# Shaping an antibody against lumazine synthase

The target is 6,7-dimethyl-8-ribityllumazine synthase from *Clostridium algidicarnis*: MKILQGKLLGRGIKIGIVVSALNKEIALELLSGTLEALKKHGIKDEYIAVAWVPSDIEIPLVAKKMANNEMYDAVICLGVITKGSISYFDYVCLEVCKAISVVSLSAEKPVINGILITNTIEEAIEKSRIASENNGYNAAIKAMEMVNLLDII

The starting antibody Fv is: VH: QVHLVQSGAEVKEPGSSVTVSCKASGGSFSSAAYSWVRQAPGQGLEWMGGIDLLVGYATSAQRFQGRVTFTADESTTTVYMDLSSLRSDDTAVYYCARGTREYDERTGSLTLLRFESWGQGTLVTVSS VL: EIVMTQSPATLSLSSGERATLSCRASRSVGRFLAWYQQKPGQAPRLLIYDASNRATGFSARFAGSGSGTEFTLTISSLQSEDSAIYYCQQNLLPLTYTFGQGTKVEIK

Predicted complex (target, then binder):
Amino acid sequence: MKILQGKLLGRGIKIGIVVSALNKEIALELLSGTLEALKKHGIKDEYIAVAWVPSDIEIPLVAKKMANNEMYDAVICLGVITKGSISYFDYVCLEVCKAISVVSLSAEKPVINGILITNTIEEAIEKSRIASENNGYNAAIKAMEMVNLLDII
Amino acid sequence: QVHLVQSGAEVKEPGSSVTVSCKASGGSFSSAAYSWVRQAPGQGLEWMGGIDLLVGYATSAQRFQGRVTFTADESTTTVYMDLSSLRSDDTAVYYCARGTREYDERTGSLTLLRFESWGQGTLVTVSS
Amino acid sequence: EIVMTQSPATLSLSSGERATLSCRASRSVGRFLAWYQQKPGQAPRLLIYDASNRATGFSARFAGSGSGTEFTLTISSLQSEDSAIYYCQQNLLPLTYTFGQGTKVEIK
Repeated sequence: MKILQGKLLGRGIKIGIVVSALNKEIALELLSGTLEALKKHGIKDEYIAVAWVPSDIEIPLVAKKMANNEMYDAVICLGVITKGSISYFDYVCLEVCKAISVVSLSAEKPVINGILITNTIEEAIEKSRIASENNGYNAAIKAMEMVNLLDII
Repeated sequence: QVHLVQSGAEVKEPGSSVTVSCKASGGSFSSAAYSWVRQAPGQGLEWMGGIDLLVGYATSAQRFQGRVTFTADESTTTVYMDLSSLRSDDTAVYYCARGTREYDERTGSLTLLRFESWGQGTLVTVSS
Repeated sequence: EIVMTQSPATLSLSSGERATLSCRASRSVGRFLAWYQQKPGQAPRLLIYDASNRATGFSARFAGSGSGTEFTLTISSLQSEDSAIYYCQQNLLPLTYTFGQGTKVEIK
């Protein structure tokens, strides 16, 4: 039995990051989590590009442009979606998450969904302050593991 | 141990500008956030704004928007505050303060936004 | 903007007494509150972070407590070197900080 697992090593990996400006203070905490994780595992600032978009709905378009750009080995999507009306919340979450998955499959490249989805703003704030709950930190881990996994398949 | 050294006291005319520098040593420059806090004579502490070098973002408190700019020079490990259109009520001691953005493996905490290190303060006097 | 309100404005006590300083936030800041000590002619010094964690170099006489909107700094046996102004500061989100107006602690 051969077990394939991507190593948590960032050296030489080039990352595109798409960040929604909606709930910008929380989005900055997600970005901080992503950058801390990438830095901890050896990714230099010159290998990272950050693109800000107006809201979560705009994330998939920019993620697609970055994923199709050969200079990036992976794309990380960051944003905050909190519960409003049940229809609106579910609709935005479904549309954005599905679009991110489609971009990843189409580009044959890791496009990681690091969007923090919570019932309240207060929950989002608290989760963004803890590494194990910070979707940005976890998205960076996944991106590095996925790049390295795809390299050995 | 981080050490912050600020530029010297200044006397300015109303309507002019001032730049206060804050040189950091003894820590990672690019993984920290730097805030500026002023204290008018006999008054409390007032946060003015700052620059977060990890995420590459600068902002100011609303009352200073349009008048203050925060910059950094990595080659000299120095952060700067530029305050323009000075008024007599801008007379204060201006402190730089460093907040760490450090991952603590034991607690799992990120982004410890507290002012652990402070500069000695810079008195800016705006003559009336 | 999150308004931080401290009370009392001045606390005058004898050496050895217990000092209790209050800080109230206009909305919940969770546990993301710091306390600073400032002595005359000096920069502020971090005393308590995350509501209850004591910074390096401070005696166990200092204790912080609280969460949400109500916070307390306690000095269990007041010493002459504790005479200072104490500020609370919320740090809920990056680059949105506010300070309380300060509580002056004096030894009679």

The site spans helical target residues from K24 to K40 and from E122 to R129, together with the following loop and Y137. It mixes charged and hydrophobic side chains. Numbering runs sequentially along each chain.

All structures and changes in binding here come from computation, not experiment. Each trial is compared with the baseline, the best design so far.

## The H3 loop

Q: What does heavy-chain T111R do?

A: Predicted affinity stays about the same, so the baseline stands. T111 rests against target E29. Arginine could in principle pair with that acid, but here it forms no lasting contact.

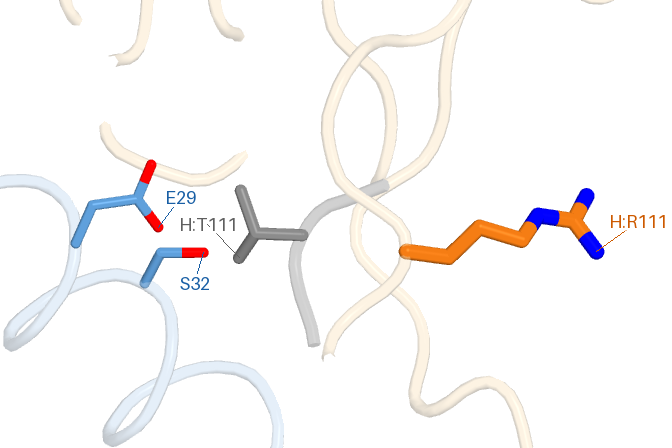
Heavy-chain T111R near target E29 and S32, with the old side chain gray, the new one orange and target residues blue. Here and below, any dashes link polar atoms that lie close in one sampled model; the description keeps to bonds found in a majority of the models.

## Around target L28

Q: What happens with heavy-chain Y57W and S109D together?

A: The design is predicted to bind more weakly, and both mutations are dropped. Y57, in H2, lies against target K24 and L28, while S109, in H3, grazes target R129. The mutant cannot be placed reliably, so neither the larger ring nor the added charge can be singled out.

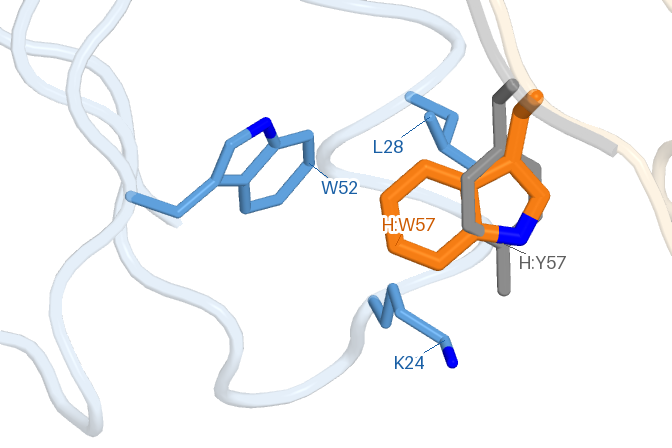
Heavy-chain Y57W with target K24, L28 and W52.

Q: How does light-chain P94F fare?

A: It is expected to enhance affinity and joins the baseline. Proline at this L3 position touches only target E29, whereas phenylalanine also reaches E25 and L28. The ring probably helps by covering the leucine and the nonpolar stems of the glutamates.

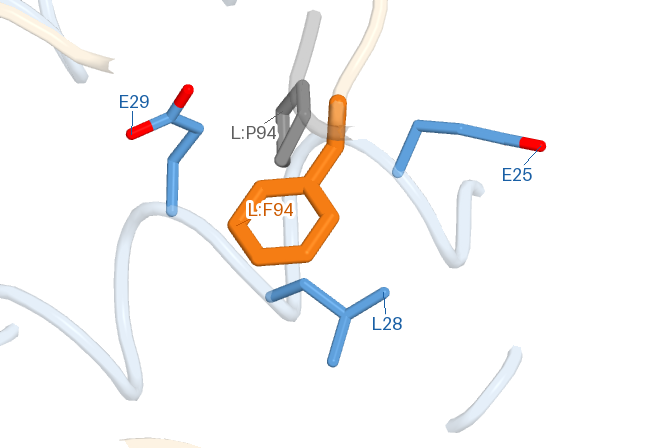
Light-chain P94F with target E25, L28 and E29.

Q: What about heavy-chain Y57G with light-chain F32W?

A: The pair is predicted to bind much more weakly and is discarded. Glycine removes the ring that meets target K24 and L28, while tryptophan enlarges the L1 ring lying on target I125, E126 and R129. No dependable pose emerges, and either mutation could be responsible.

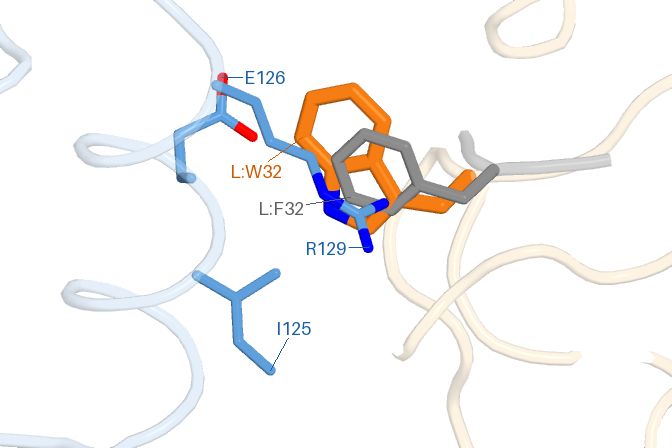
Light-chain F32W with target I125, E126 and R129.

Q: What does heavy-chain Y57S do alone?

A: It is expected to reduce affinity sharply, so tyrosine stays. Serine loses target K24 and only brushes L28. Elsewhere, heavy-chain L112 loses target R129 and light-chain F94 loses target E25. A hydroxyl evidently cannot replace the tyrosine, whose ring may also steady neighbouring contacts.

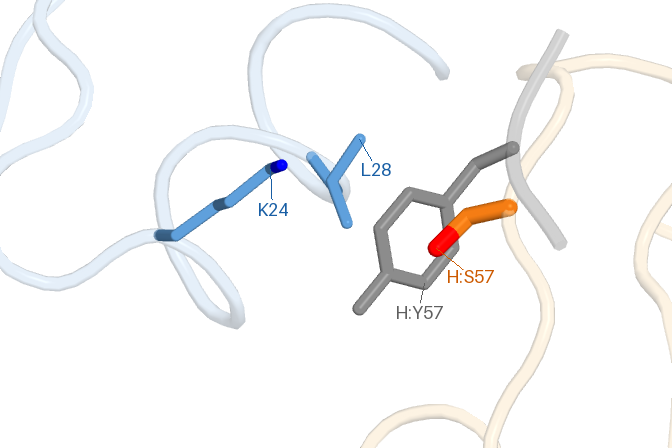
Heavy-chain Y57S with target K24 and L28.

## Along the helix bearing E29 and S32

Q: What follows from heavy-chain L112Q?

A: Little changes in predicted affinity, and the baseline is kept. L112, in H3, lies against target E29 and R129, while glutamine merely skims R129. The leucine's contacts seem to contribute little.

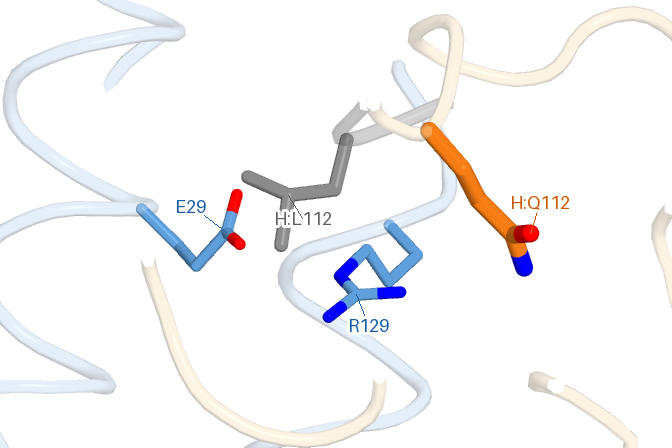
Heavy-chain L112Q with target E29 and R129.

Q: How does heavy-chain L54I compare?

A: It is predicted to bind more weakly and is set aside. Leucine in H2 fits against target S32, L35 and E36, but isoleucine keeps only a faint touch on L35. Heavy-chain L110 gains target N134, and light-chain F32 loses target E126. The two isomers are similarly hydrophobic, so branching nearer the backbone probably spoils the fit.

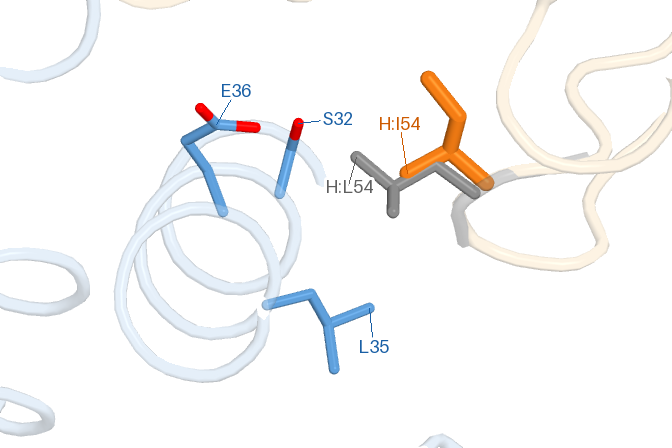
Heavy-chain L54I with target S32, L35 and E36.

Q: And heavy-chain L112F?

A: Affinity is expected to be about the same, and leucine remains. Phenylalanine trades the leucine's contacts with target E29 and R129 for glancing ones with E29 and S32. With both polar and aromatic replacements tolerated, this position looks permissive.

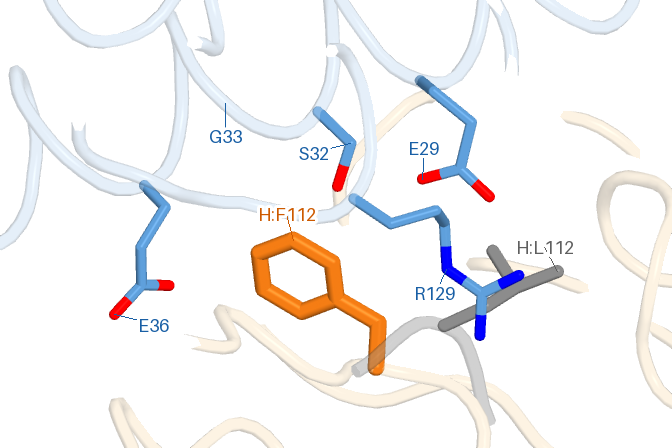
Heavy-chain L112F with target E29, S32, G33, E36 and R129.

## The light-chain side

Q: What comes of heavy-chain G108S with light-chain F32Y?

A: Predicted binding is essentially unchanged, and neither is retained. Like glycine, S108 only skirts the target loop around A131. Y32 keeps target R129 and hydrogen-bonds to E126, but gives up close contact with I125. The new bond may simply offset the lost packing.

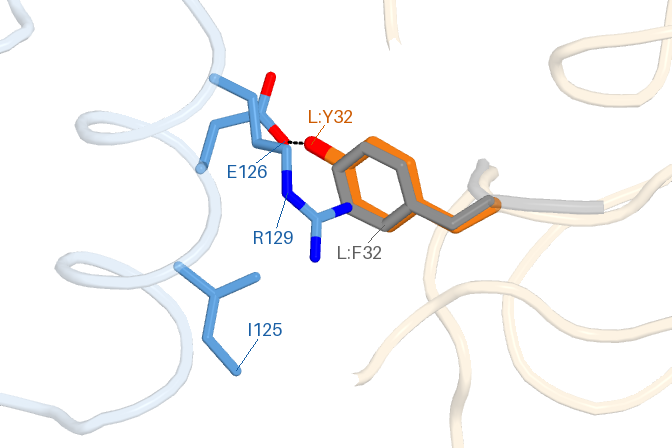
Light-chain F32Y with target I125, E126 and R129.

Q: What is the effect of light-chain R31G?

A: It is expected to reduce affinity, so arginine stays. R31, in L1, forms a salt bridge with target E126, and glycine offers no contact in its place. Losing that charge pair is the likely cost, though a more flexible loop could add to it.

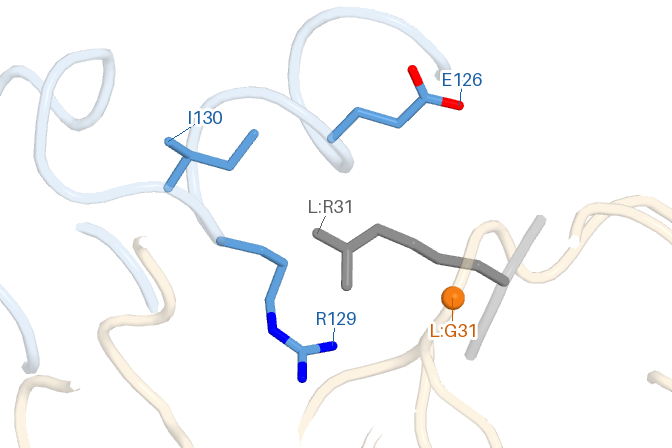
Light-chain R31G with target E126, R129 and I130.

Q: How does light-chain F94W fare?

A: It is predicted to bind far more weakly and is rejected. Phenylalanine sits against target E25, L28 and E29, while the tryptophan variant yields no trustworthy pose. Since phenylalanine improves on proline, the space may suit a single ring but be too tight for a fused pair.

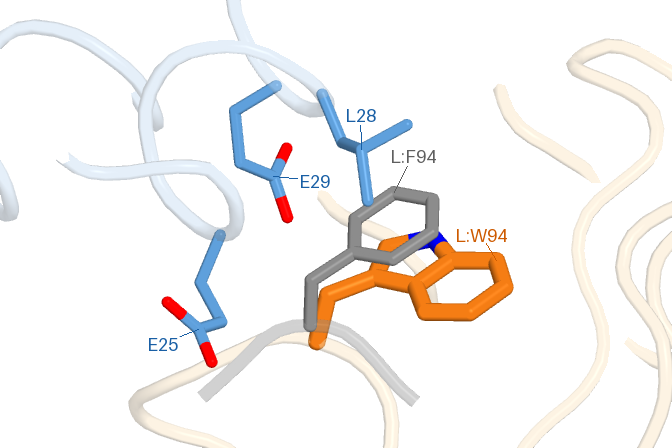
Light-chain F94W with target E25, L28 and E29.

Q: What do heavy-chain S31Y and light-chain L92H do together?

A: They leave predicted affinity roughly level and are not carried forward. In H1, tyrosine replaces a hydrogen bond to target K39 with packing against it. In L3, histidine keeps target I125 and swaps a backbone hydrogen bond to R129 for a bond to E122. Heavy-chain L110 also picks up target N134. These exchanges may balance out.

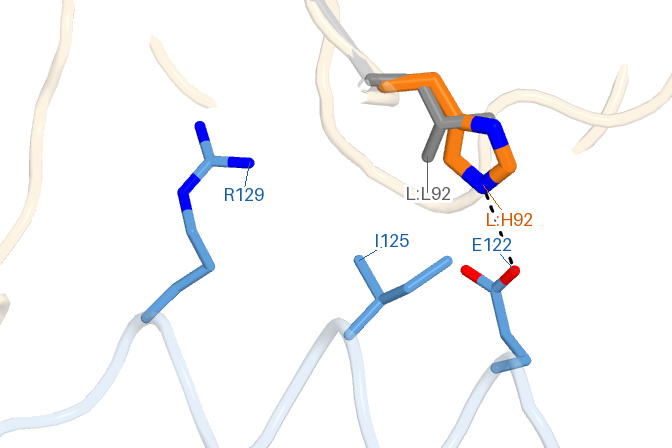
Light-chain L92H with target E122, I125 and R129.

## The H2 and H3 loops near target E36

Q: What happens with heavy-chain L110R?

A: The design is predicted to bind more tightly and becomes the baseline. Arginine preserves the leucine's backbone hydrogen bond with target R129. It adds salt bridges to target E29 and E36, a hydrogen bond to S32 and contact with A131. A long, positive side chain appears well matched to this acidic helix face.

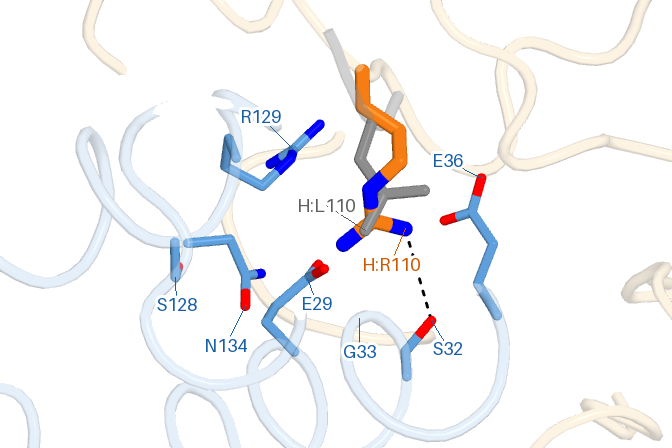
Heavy-chain L110R with target E29, S32, E36 and R129.

Q: What does heavy-chain L54I do on this baseline?

A: It is again expected to reduce affinity and is dropped. Leucine now meets target S32, L35 and K39, while isoleucine holds only S32. Heavy-chain Y103 gains contacts with target E36 and N134, apparently without compensating. Both L54I trials loosen the contact with L35, which suggests that it matters.

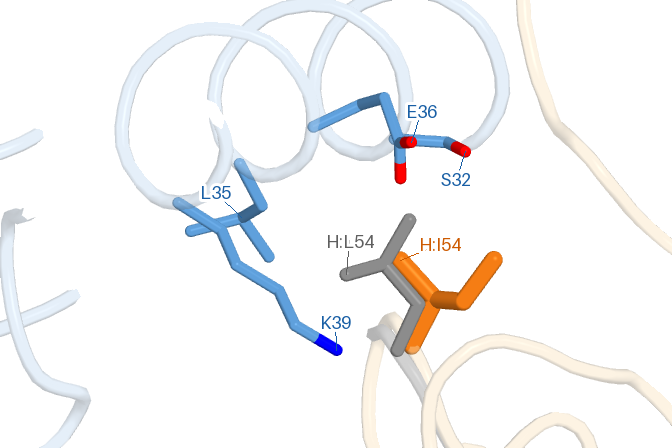
Heavy-chain L54I with target S32, L35, E36 and K39.

Q: What about heavy-chain G56Q with Y103F?

A: Together they are expected to enhance affinity, and both enter the baseline. Position 56, in H2, has no persistent target contact before or after. In H3, F103 loses the tyrosine's contact with target A131. The contacts do not explain the gain, and neither mutation can be credited alone.

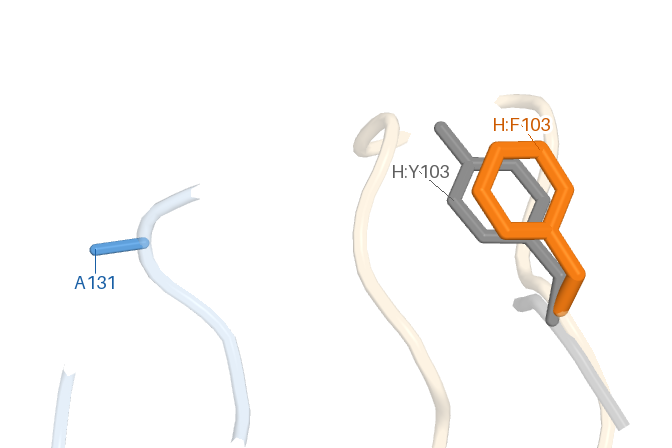
Heavy-chain Y103F with target A131.

Q: How do heavy-chain T111R and L113E fare together?

A: The design is predicted to bind more tightly, and both are kept. Neither old residue holds the target in the baseline. R111 forms salt bridges with target E29 and E36, lies against R129 and bonds to its backbone. E113 forms a salt bridge with target R129, and heavy-chain F103 gains contacts with target E36 and R129.

Meanwhile, heavy-chain R110 gives up target E36 and heavy-chain L112 loses target R129, suggesting that H3 rearranges. T111R alone is neutral on the starting design, so any benefit from it may depend on E113 or the intervening mutations.

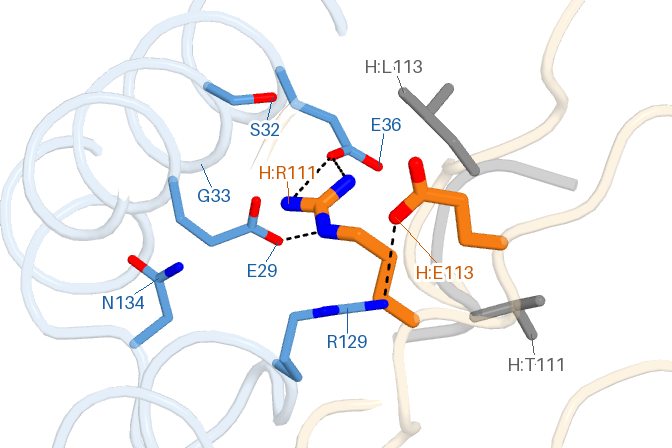
Heavy-chain T111R and L113E with target E29, S32, E36 and R129.

## Between target E25 and I125

Q: What does light-chain L93A do?

A: It is expected to reduce affinity greatly, so leucine stays. L93 spans target E25 and I125, linking two helices, while alanine only grazes E25 and R129. Heavy-chain Y57 also loses target K24, and heavy-chain F103 loses its packing against target E36. Leucine's bulk probably helps seat the wider interface.

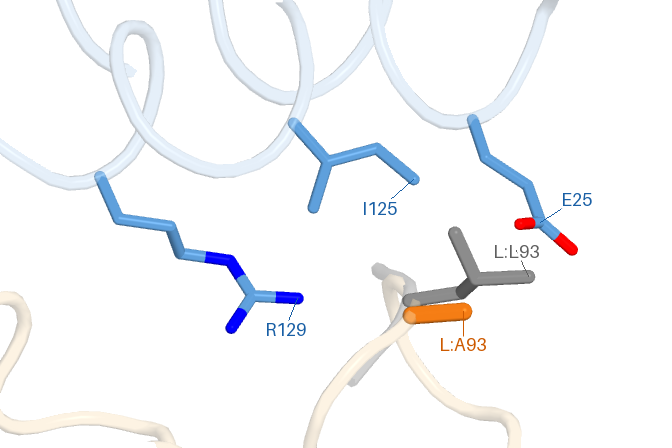
Light-chain L93A with target E25, I125 and R129.

## What this target wants

The best design carries heavy-chain G56Q, Y103F, L110R, T111R and L113E, plus light-chain P94F. It is predicted to bind much more tightly than the start, with a confidently modelled interface.

Its sequence is: VH: QVHLVQSGAEVKEPGSSVTVSCKASGGSFSSAAYSWVRQAPGQGLEWMGGIDLLVQYATSAQRFQGRVTFTADESTTTVYMDLSSLRSDDTAVYYCARGTREFDERTGSRRLERFESWGQGTLVTVSS VL: EIVMTQSPATLSLSSGERATLSCRASRSVGRFLAWYQQKPGQAPRLLIYDASNRATGFSARFAGSGSGTEFTLTISSLQSEDSAIYYCQQNLLFLTYTFGQGTKVEIK

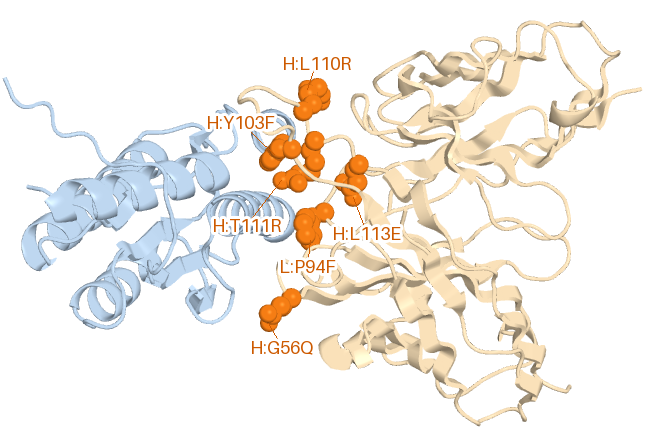
The final complex, with the target pale blue, the binder pale orange and side chains that differ from the start as orange spheres.

The predictions favor well-fitted hydrophobic and aromatic side chains: heavy-chain Y57 and light-chain F94 around target L28, heavy-chain L54 against target L35, and light-chain L93 between target E25 and I125.

They also favor complementary charges. In the final model, heavy-chain R101 and R111 pair with target E29, R111 also reaches target E36, and heavy-chain E113 meets target R129. Heavy-chain R110 helps when introduced, although it is not among the final model's main contacts. Light-chain R31 is worth keeping near target E126, while heavy-chain position 112 tolerates variety.

The predictions argue against shrinking heavy-chain Y57 or light-chain L93, removing the side chain of light-chain R31, putting isoleucine at heavy-chain 54, or enlarging light-chain F94 to tryptophan.